# Nanobody replacements at the surface of a 2Fe-2S protein

The target is a 2Fe-2S iron-sulfur cluster-binding protein from Marinomonas.

Target sequence: MLYQCTYRSLAQQDSNISLHADETILEALTKHGVYTKKACINGACGICLMKLITGDIDYHGRTPRGLNSQEIADDYILPCIAKCRSDLTLLARPTTKSKNSAKK

Starting nanobody, numbered sequentially rather than by an antibody scheme: QVQLVESGGGVVQPGRSLRLSCAASGSGYIIYEMGWYRQAPGKQRELVASIKMSRNRPNYADSVKGRFTISRDNSKNTMYLQMNSLKPEDTAVYYCYAYVLDLNSDDPDSFEDYWGQGTQVTVSS

Predicted structure:
């Protein structure tokens, strides 16, 4: 099954990526050259996290150990172990303007 | 910019049903969450139901669980609230709400709230 992903980088550049349901989201992003950060591949470190804006994913029994409960509540996912179940929109993790410490 | 237009409000007797609609229009945004809030005279605005576009997760206030259903049309930016078994305490102005990612902002965390003008729902004998 083939899905479409819109990935919005921190530089606010949008990439449209084809996702196979059988591959991790990180594998697909890497194949298309839109993701270059070094990350673990087992979901333990949390470096690969991205915010899921639209769509659905499945960890297929894997536990996203690199996410704390607040990150899970804020719809962060780990593309290194997640596979898509629909078309997705993903937002790269903010770096210099950490909104995690500011209430909205 | 997002514009939200509610419809479907009215006056009904207890036990009857209404269906509210909220159409979102505009460009330069991605909707992250939509929902319905209500405000009765002299009371604070309160959440009735919401749905996040990630995983289509509905959320309901305890007072409406089992009676109200939020849904959306996957082919449109239109959200619905089916309100069954209406009670006098459901009388309020119902506001459509959207929490959106602004695609034209310099800030990658640029989420903004948008509200509709409200539609009156009155449940009385």
């Amino acid at each position: 099954m083939l899905y479409q992903c819109t990935y919005r980088s921190l530089a606010q550049q949008d990439s449209n990526i084809s996702l196979h349901a059988d591959e991790t989201i990180l594998e697909a992003l890497t194949k298309h050259g839109v993701y270059t950060k070094k990350a673990c591949i087992n979901g333990a470190c949390g470096i690969c996290l991205m915010k899921l804006i639209t769509g659905d994913i499945d960890y297929h029994g894997r536990t996203p150990r690199g996410l704390n409960s607040q990150e899970i509540a804020d719809d962060y996912i780990l593309p290194c172990i997640a596979k898509c179940r629909s078309d997705l929109t993903l937002l790269a993790r903010p770096t210099t303007k950490s909104k995690n410490s500011a209430k909205k | 910019q997002v514009q939200l237009v509610e419809s479907g409000g009215g006056v009904v007797q207890p036990g009857r049903s209404l269906r509210l609609s909220c159409a979102a229009s505009g460009s330069g945004y991605i909707i992250y969450e939509m929902g319905w809030y209500r405000q009765a005279p002299g009371k604070q605005r309160e959440l009735v139901a919401s749905i996040k576009m990630s995983r289509n997760r509905p959320n309901y206030a305890d007072s409406v669980k089992g009676r109200f259903t939020i849904s959306r049309d996957n082919s449109k930016n239109t959200m619905y609230l089916q309100m069954n078994s209406l009670k006098p305490e459901d009388t309020a102005v119902y506001y459509c709400y959207a929490y959106v990612l602004d695609l034209n902002s310099d800030d990658p965390d640029s989420f903004e709230d948008y509200w509709g003008q409200g539609t009156q729902v009155t449940v009385s004998s």

All structures and binding effects are computed rather than measured, and they may be mistaken.

## CDR3 and CDR1 contacts

The first mutant is Y99F in binder CDR3, where the tyrosine only grazes target K104. Per the calculations, Y99F appears neutral for binding. F99 has no stable target contact, so the lost hydroxyl probably contributes little. The starting design remains the parent sequence, the best so far and the basis for the next mutant.

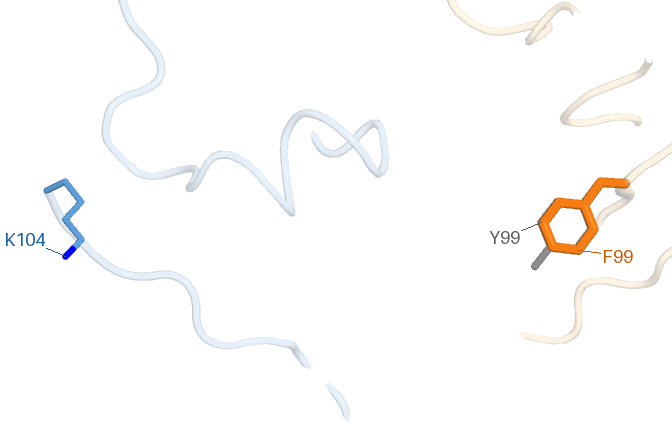
Y99F near target K104, with the old side chain in gray, the new one in orange and target residues in blue. Each close-up shows one of several predicted models, with close polar atoms joined by dashes; some don't hold up in repeat predictions, and the text doesn't count them.

S105R replaces a CDR3 serine that forms a backbone hydrogen bond to target Q12. The expectation is that it leaves binding essentially unchanged. R105 only brushes target R8 and Q12, which suggests that the original bond is dispensable. The replacement is not kept.

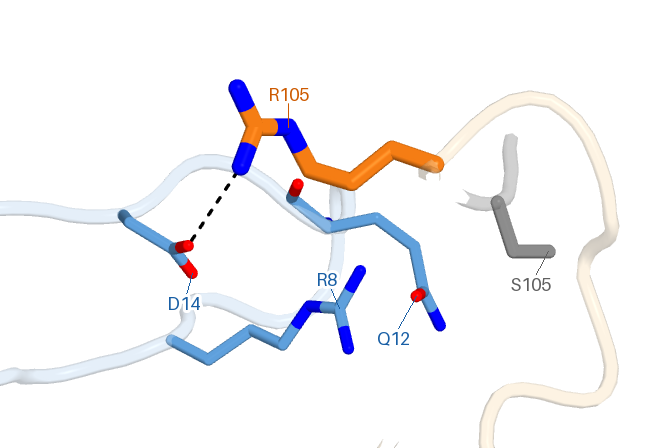
S105R near target R8, Q12 and D14, with the old binder laid onto the new pose.

Next, I30L is examined in CDR1, where the isoleucine makes marginal contact with target I53, T54 and T89. Predicted binding is about the same. L30 settles against target I53. Contacts also shift elsewhere: binder L101 gains packing on target L91, for example, while binder M53 loses it on target T54. These changes bring no net benefit, and the parent sequence stands.

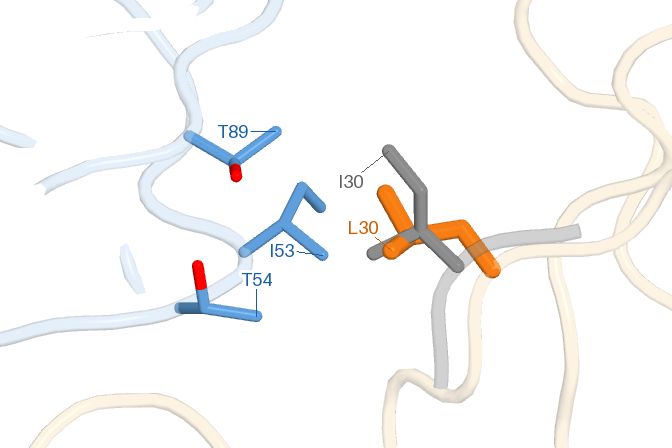
I30L beside target I53, T54 and T89.

Y32F/Y99P alters both loops. Binder Y32 hydrogen-bonds to target K51 and D75 and packs against both and I53, whereas binder Y99 only grazes target K104. In the model, the pair appears to compromise binding severely. No reliable pose emerges, and the mutant is dropped. Phenylalanine lacks the hydroxyl for those bonds and proline could distort the base of CDR3, so either may be responsible.

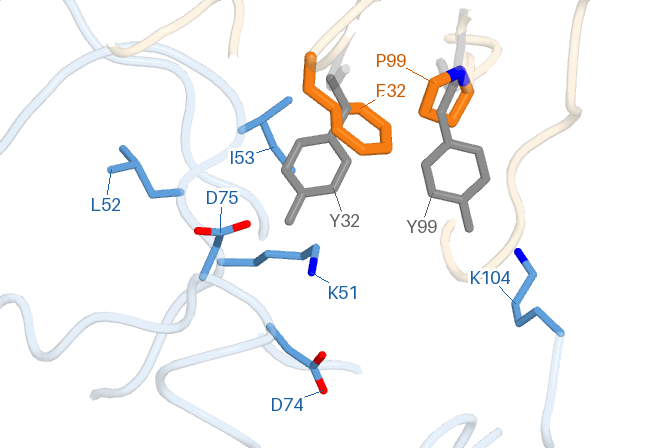
Y32F/Y99P laid onto the earlier design's pose, with target K51, I53, D75 and K104.

## The surface around target I53, G55 and D75

I30V/M53S shortens two binder side chains. I30 lightly touches target I53, T54 and T89, while M53 in CDR2 lies against target T54 and forms a backbone-to-backbone hydrogen bond with G55. The prediction is that the pair strengthens binding, and it becomes the parent sequence. V30 packs against target I53, and S53 keeps both of the methionine's contacts. Smaller residues may let the loops seat more easily, but neither replacement is tested alone.

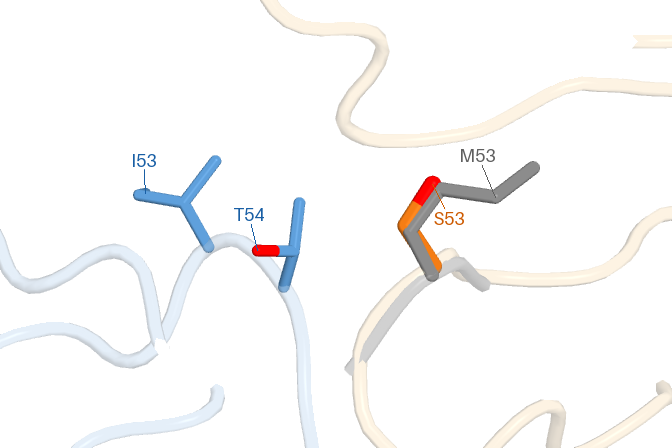
M53S beside target I53 and T54.

Y32V is examined next, at the binder tyrosine that bonds to target K51 and D75 and also lies against I53. Computed binding is diminished, and the mutant is rejected. V32 retains only a faint contact with target I53, although binder S54 gains a backbone bond to that residue. Valine probably has neither the reach nor the polar tip to serve a site that combines charged and nonpolar side chains.

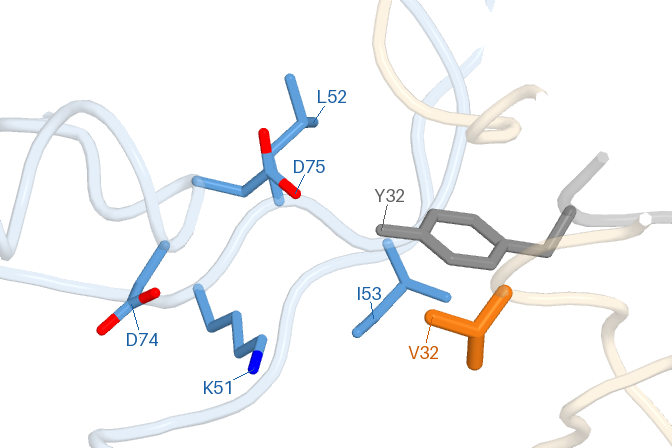
Y32V with target K51, I53, D74 and D75.

Y32R/S54R replaces the same tyrosine together with a CDR2 serine that rests on target L52 and hydrogen-bonds to D75. Per the calculations, the pair appears to damage binding greatly, and it is discarded. The complex has no dependable pose. Arginine could in principle pair with target D75, but R32 may be repelled by target K51 and R54 may be too large. The two effects cannot be separated.

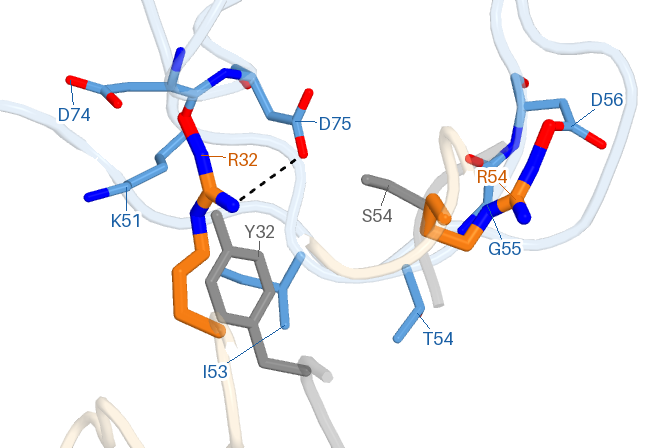
Y32R/S54R with target K51, I53, T54, G55 and D75.

F111V replaces a CDR3 phenylalanine that lies against target I53. The expectation is that it weakens binding sharply, so F111 stays. The mutant cannot be placed on the target with confidence. Valine is also hydrophobic, which suggests that the size or shape of the ring matters, either for covering target I53 or for supporting the loop.

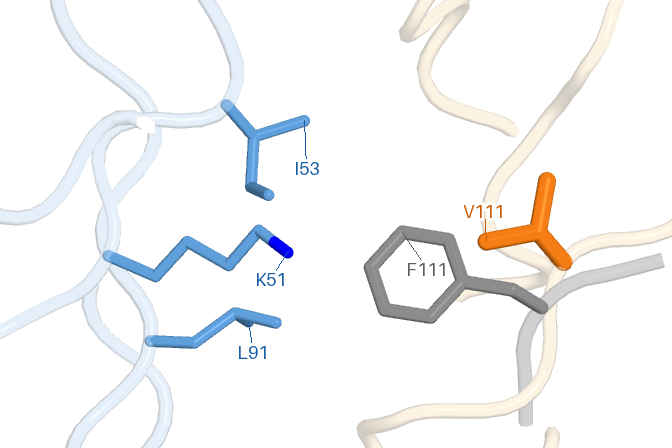
F111V with target K51, I53 and L91.

Here R55L is examined in CDR2. The arginine forms a backbone-to-backbone bond with target G55, packs against D56 and I57, and makes a salt bridge with D56. Predicted binding is reduced, and the parent sequence is retained. L55 keeps the G55 bond, contacts target L52 and makes a backbone bond to D56, but it cannot form the salt bridge. The links from binder S54 to target D75 and from binder D109 to target R93 also disappear. A positive charge seems better suited to this acidic neighborhood.

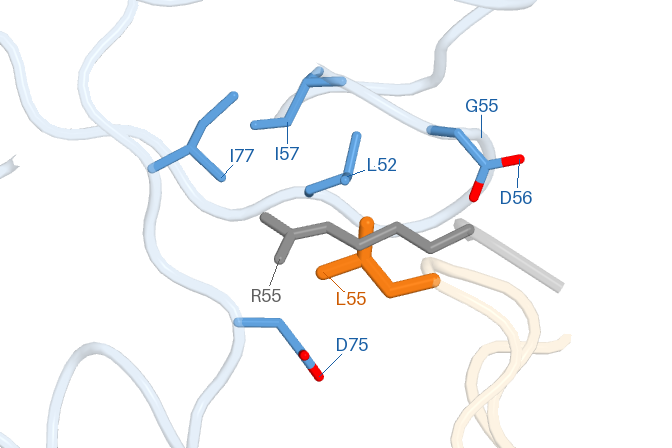
R55L with target L52, G55, D56, I57 and D75.

S54L changes only the binder serine that sits against target L52 and bonds to D75. In the model, it appears to compromise binding heavily and is not adopted. No credible pose is found. Leucine both removes the hydroxyl and adds bulk. Crowding in a narrow space would account for this result and is also consistent with the mutant carrying S54R.

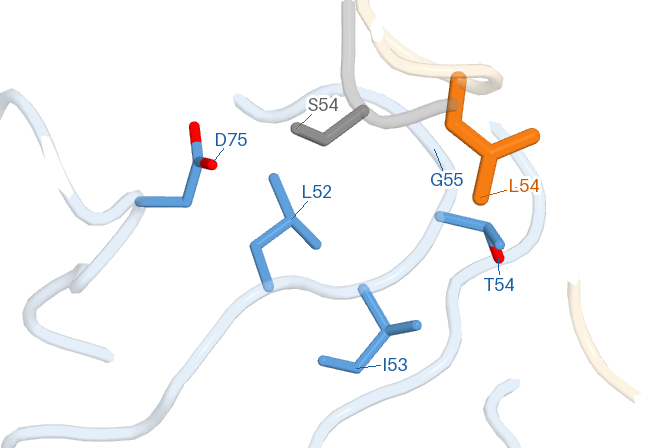
S54L laid onto the earlier design's pose, with target L52, I53, T54, G55 and D75.

L103K/P108S alters two CDR3 residues: L103 forms a backbone hydrogen bond to target R8, and P108 rests on target Q12. The prediction is that the pair weakens binding, so it is set aside. K103 keeps the backbone bond, but S108 only skims target Q12 and L91. Salt bridges from binder R55 to target D56 and from binder D109 to target R93 are lost. Reduced packing or a positive charge beside target R8 could each contribute.

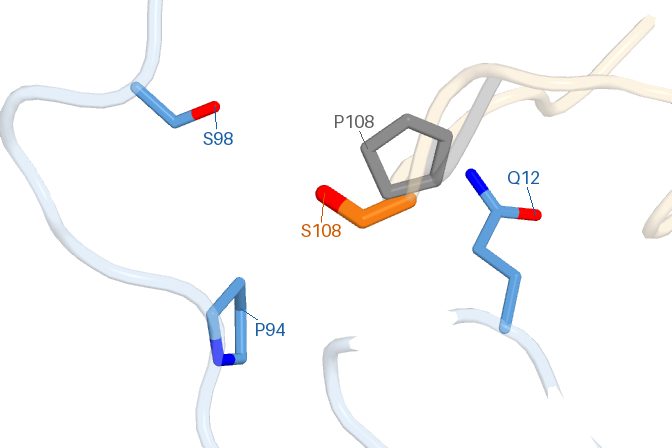
P108S with target Q12, P94 and S98.

The next mutant is Y32W/S110N. Binder Y32 engages target K51, I53 and D75, while S110 in CDR3 has no persistent target contact. Computed binding is greatly diminished, no trustworthy pose results, and the mutant is dropped. Tryptophan is larger than tyrosine and carries its hydrogen-bond donor in a different place, making it the likelier cause. An effect of N110 on the loop cannot be excluded.

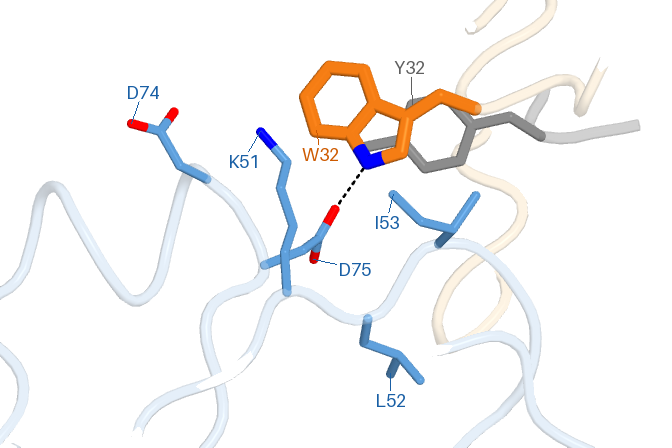
Y32W with target K51, I53, D74 and D75.

S54A/R57K changes two CDR2 residues. S54 contacts target L52 and bonds to D75, whereas R57 has no steady contact in the current parent sequence. Per the calculations, the pair appears to boost binding, and it is carried forward. A54 packs against target L52 and D75 and forms a backbone-to-backbone bond with I53, while K57 shows no steady contact in this comparison. The serine hydroxyl is evidently dispensable, which points to size as the problem with leucine and arginine. The new contacts suggest a role for A54, although its effect is not isolated.

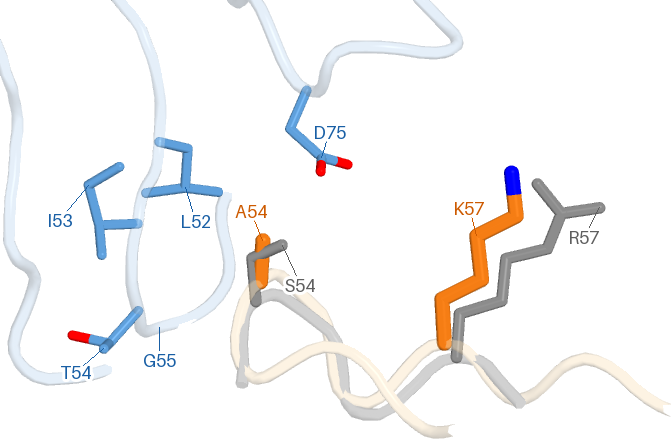
S54A/R57K with target L52, I53, T54, G55 and D75.

## The surface around target L91 and the CDR1 contacts

D109Y replaces a CDR3 aspartate that makes no lasting target contact in the current parent sequence. The expectation is that it strengthens binding, and the mutant becomes the parent sequence. Y109 lies against target K51, L91 and P94 and hydrogen-bonds to the backbone of A92. Binder L103 also gains packing on target R8, and binder P108 on R8 and L10. The ring probably covers a largely nonpolar surface while the hydroxyl secures it to the target backbone.

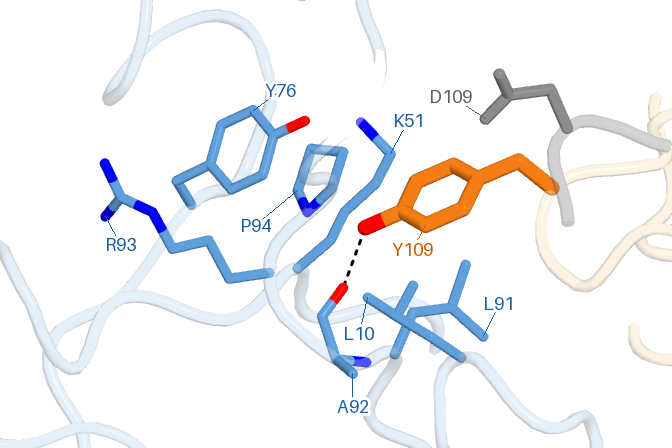
D109Y with target K51, L91, A92, R93 and P94.

Here V30F/Y32W is examined in CDR1. V30 packs against target I53 and T89, and Y32 bonds to target K51 and D75 while contacting I53. Predicted binding is severely reduced, and the pair is rejected. There is no reliable pose from which to read contacts. Both mutants containing W32 behave this way, which casts suspicion on the tryptophan, but F30 may add crowding of its own.

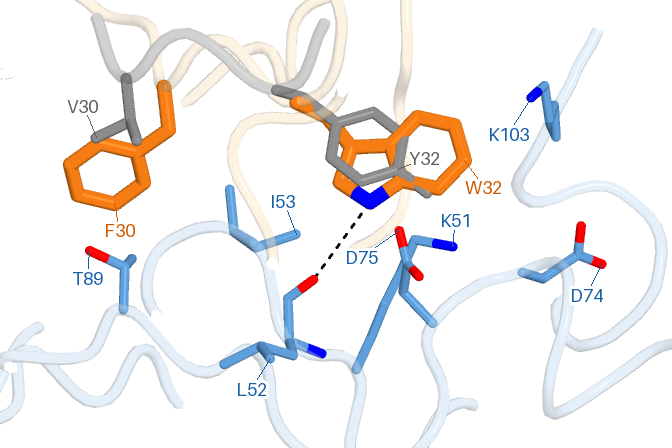
V30F/Y32W with target K51, I53, D75 and T89.

V30Q replaces only the binder valine that contacts target I53 and T89. In the model, it appears to compromise binding, so valine stays. Q30 lies against target I53 and T54, and a salt bridge from binder K57 to target D75, present in the parent sequence in this comparison, is lost. A polar amide is probably a poorer partner for target I53 than valine, isoleucine or leucine.

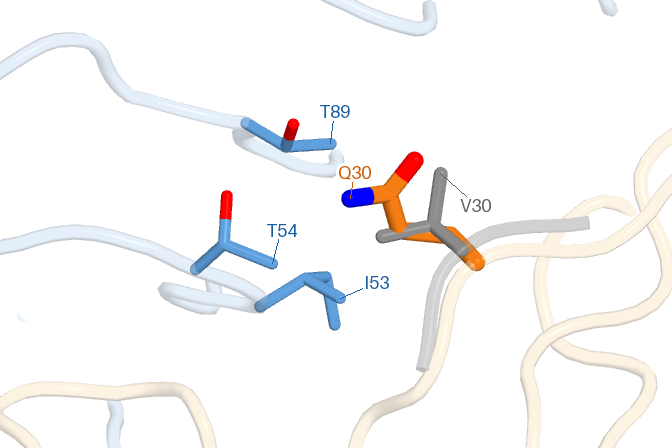
V30Q beside target I53, T54 and T89.

P108L replaces the CDR3 proline that now rests against target R8, L10 and Q12. The prediction is that it strengthens binding, and it is incorporated into the parent sequence. L108 gives up Q12 and spans target R8, S9, L10, L91 and A92. Its longer hydrophobic side chain plausibly reaches both target leucines, extending the surface already covered by binder Y109.

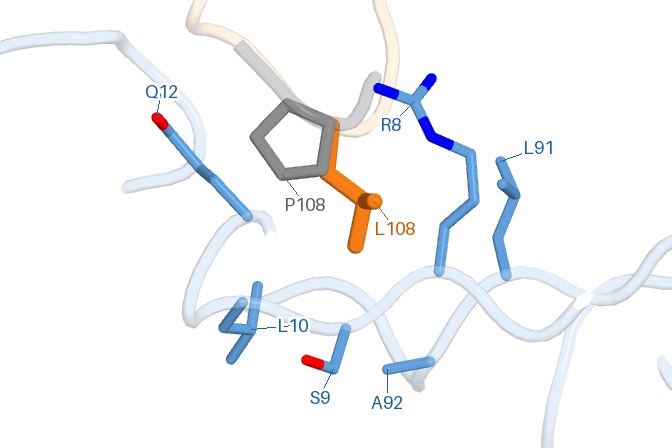
P108L with target R8, S9, L10, Q12, L91 and A92.

I31N/Y109E is examined next. I31 in CDR1 only brushes target I53 and T54, while binder Y109 covers target K51, L91 and P94 and bonds to the A92 backbone. Computed binding is greatly diminished, and the mutant is discarded. N31 keeps the same marginal contacts, but E109 retains only target P94. CDR3 contacts also rearrange, with binder L108 leaving target S9 and L10 for P94. Loss of the ring is the likelier cause, in keeping with the advantage of tyrosine over aspartate, although N31 may contribute.

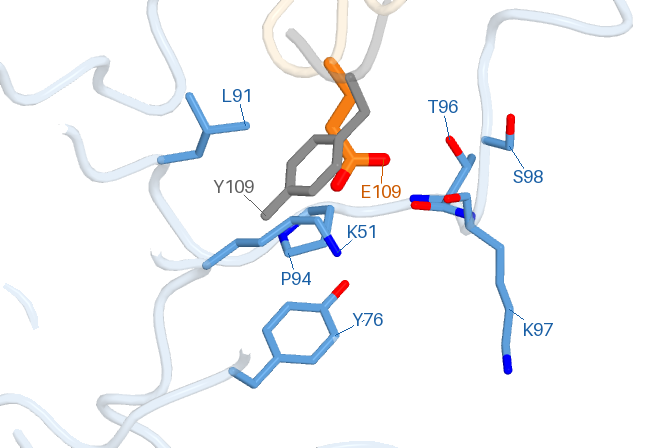
Y109E with target K51, Y76, L91 and P94.

Y99K/L108P replaces binder Y99, which has no stable target contact, and binder L108, which spans target R8, S9, L10, L91 and A92. Per the calculations, the pair appears roughly neutral for binding, and the parent sequence is kept. K99 also lacks a stable contact, P108 touches only target L10 and Q12, and binder K52 gains packing on target D75. The contacts do not explain why undoing P108L costs so little. K99 may compensate, or the advantage of leucine may be less secure than it first appears.

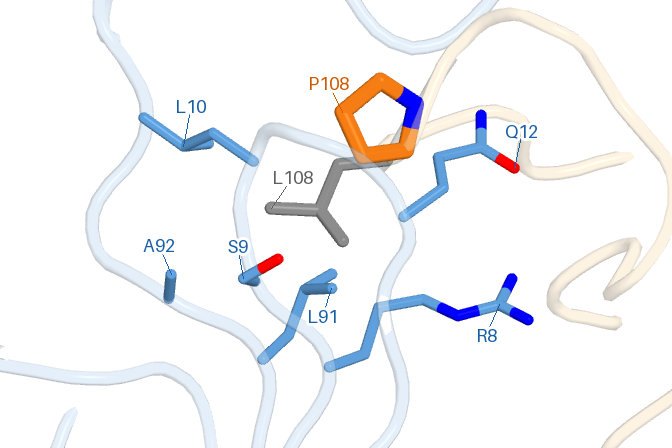
L108P with target R8, S9, L10, Q12, L91 and A92.

## The resulting complex

The best design overall carries I30V/M53S/S54A/R57K/P108L/D109Y. It is predicted to bind far better than the starting nanobody, with moderate confidence in the modelled interface.

Final sequence: QVQLVESGGGVVQPGRSLRLSCAASGSGYVIYEMGWYRQAPGKQRELVASIKSARNKPNYADSVKGRFTISRDNSKNTMYLQMNSLKPEDTAVYYCYAYVLDLNSDDLYSFEDYWGQGTQVTVSS

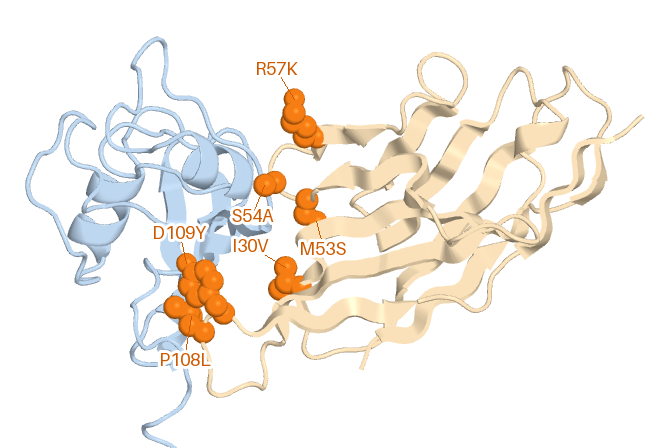
The whole final complex, with the target in pale blue, the binder in pale orange and the side chains that differ from the start as orange spheres.

## What the target wants from a binder

At target K51, I53 and D75, the predictions favor tyrosine at binder position 32, which supplies both a ring for packing and a hydroxyl for the charged residues. Binder F111 adds a second ring against target K51 and I53. Position 30 suits an aliphatic residue, with valine in the best design.

Along target L52 to D56, the predictions favor backbone hydrogen bonds from binder positions 53 to 55. Serine is sufficient at 53, and 54 needs a small side chain such as alanine or serine. Positive charges complement the nearby aspartates, with binder R55 beside target D56 and binder K52 paired with target D75.

Around target L10, L91 and P94, the predictions favor nonpolar coverage from CDR3. This means tyrosine at binder position 109, which also bonds to the target A92 backbone, and less certainly leucine at 108. Binder L101 and L103 add contacts with target L91 and R8, respectively.

The clearest features to avoid are bulk at binder position 54, valine at 32 or 111, glutamine at 30, leucine at 55 and an acidic residue at 109. Phenylalanine, arginine and tryptophan at 32 are also disfavored, although each is seen only alongside another replacement.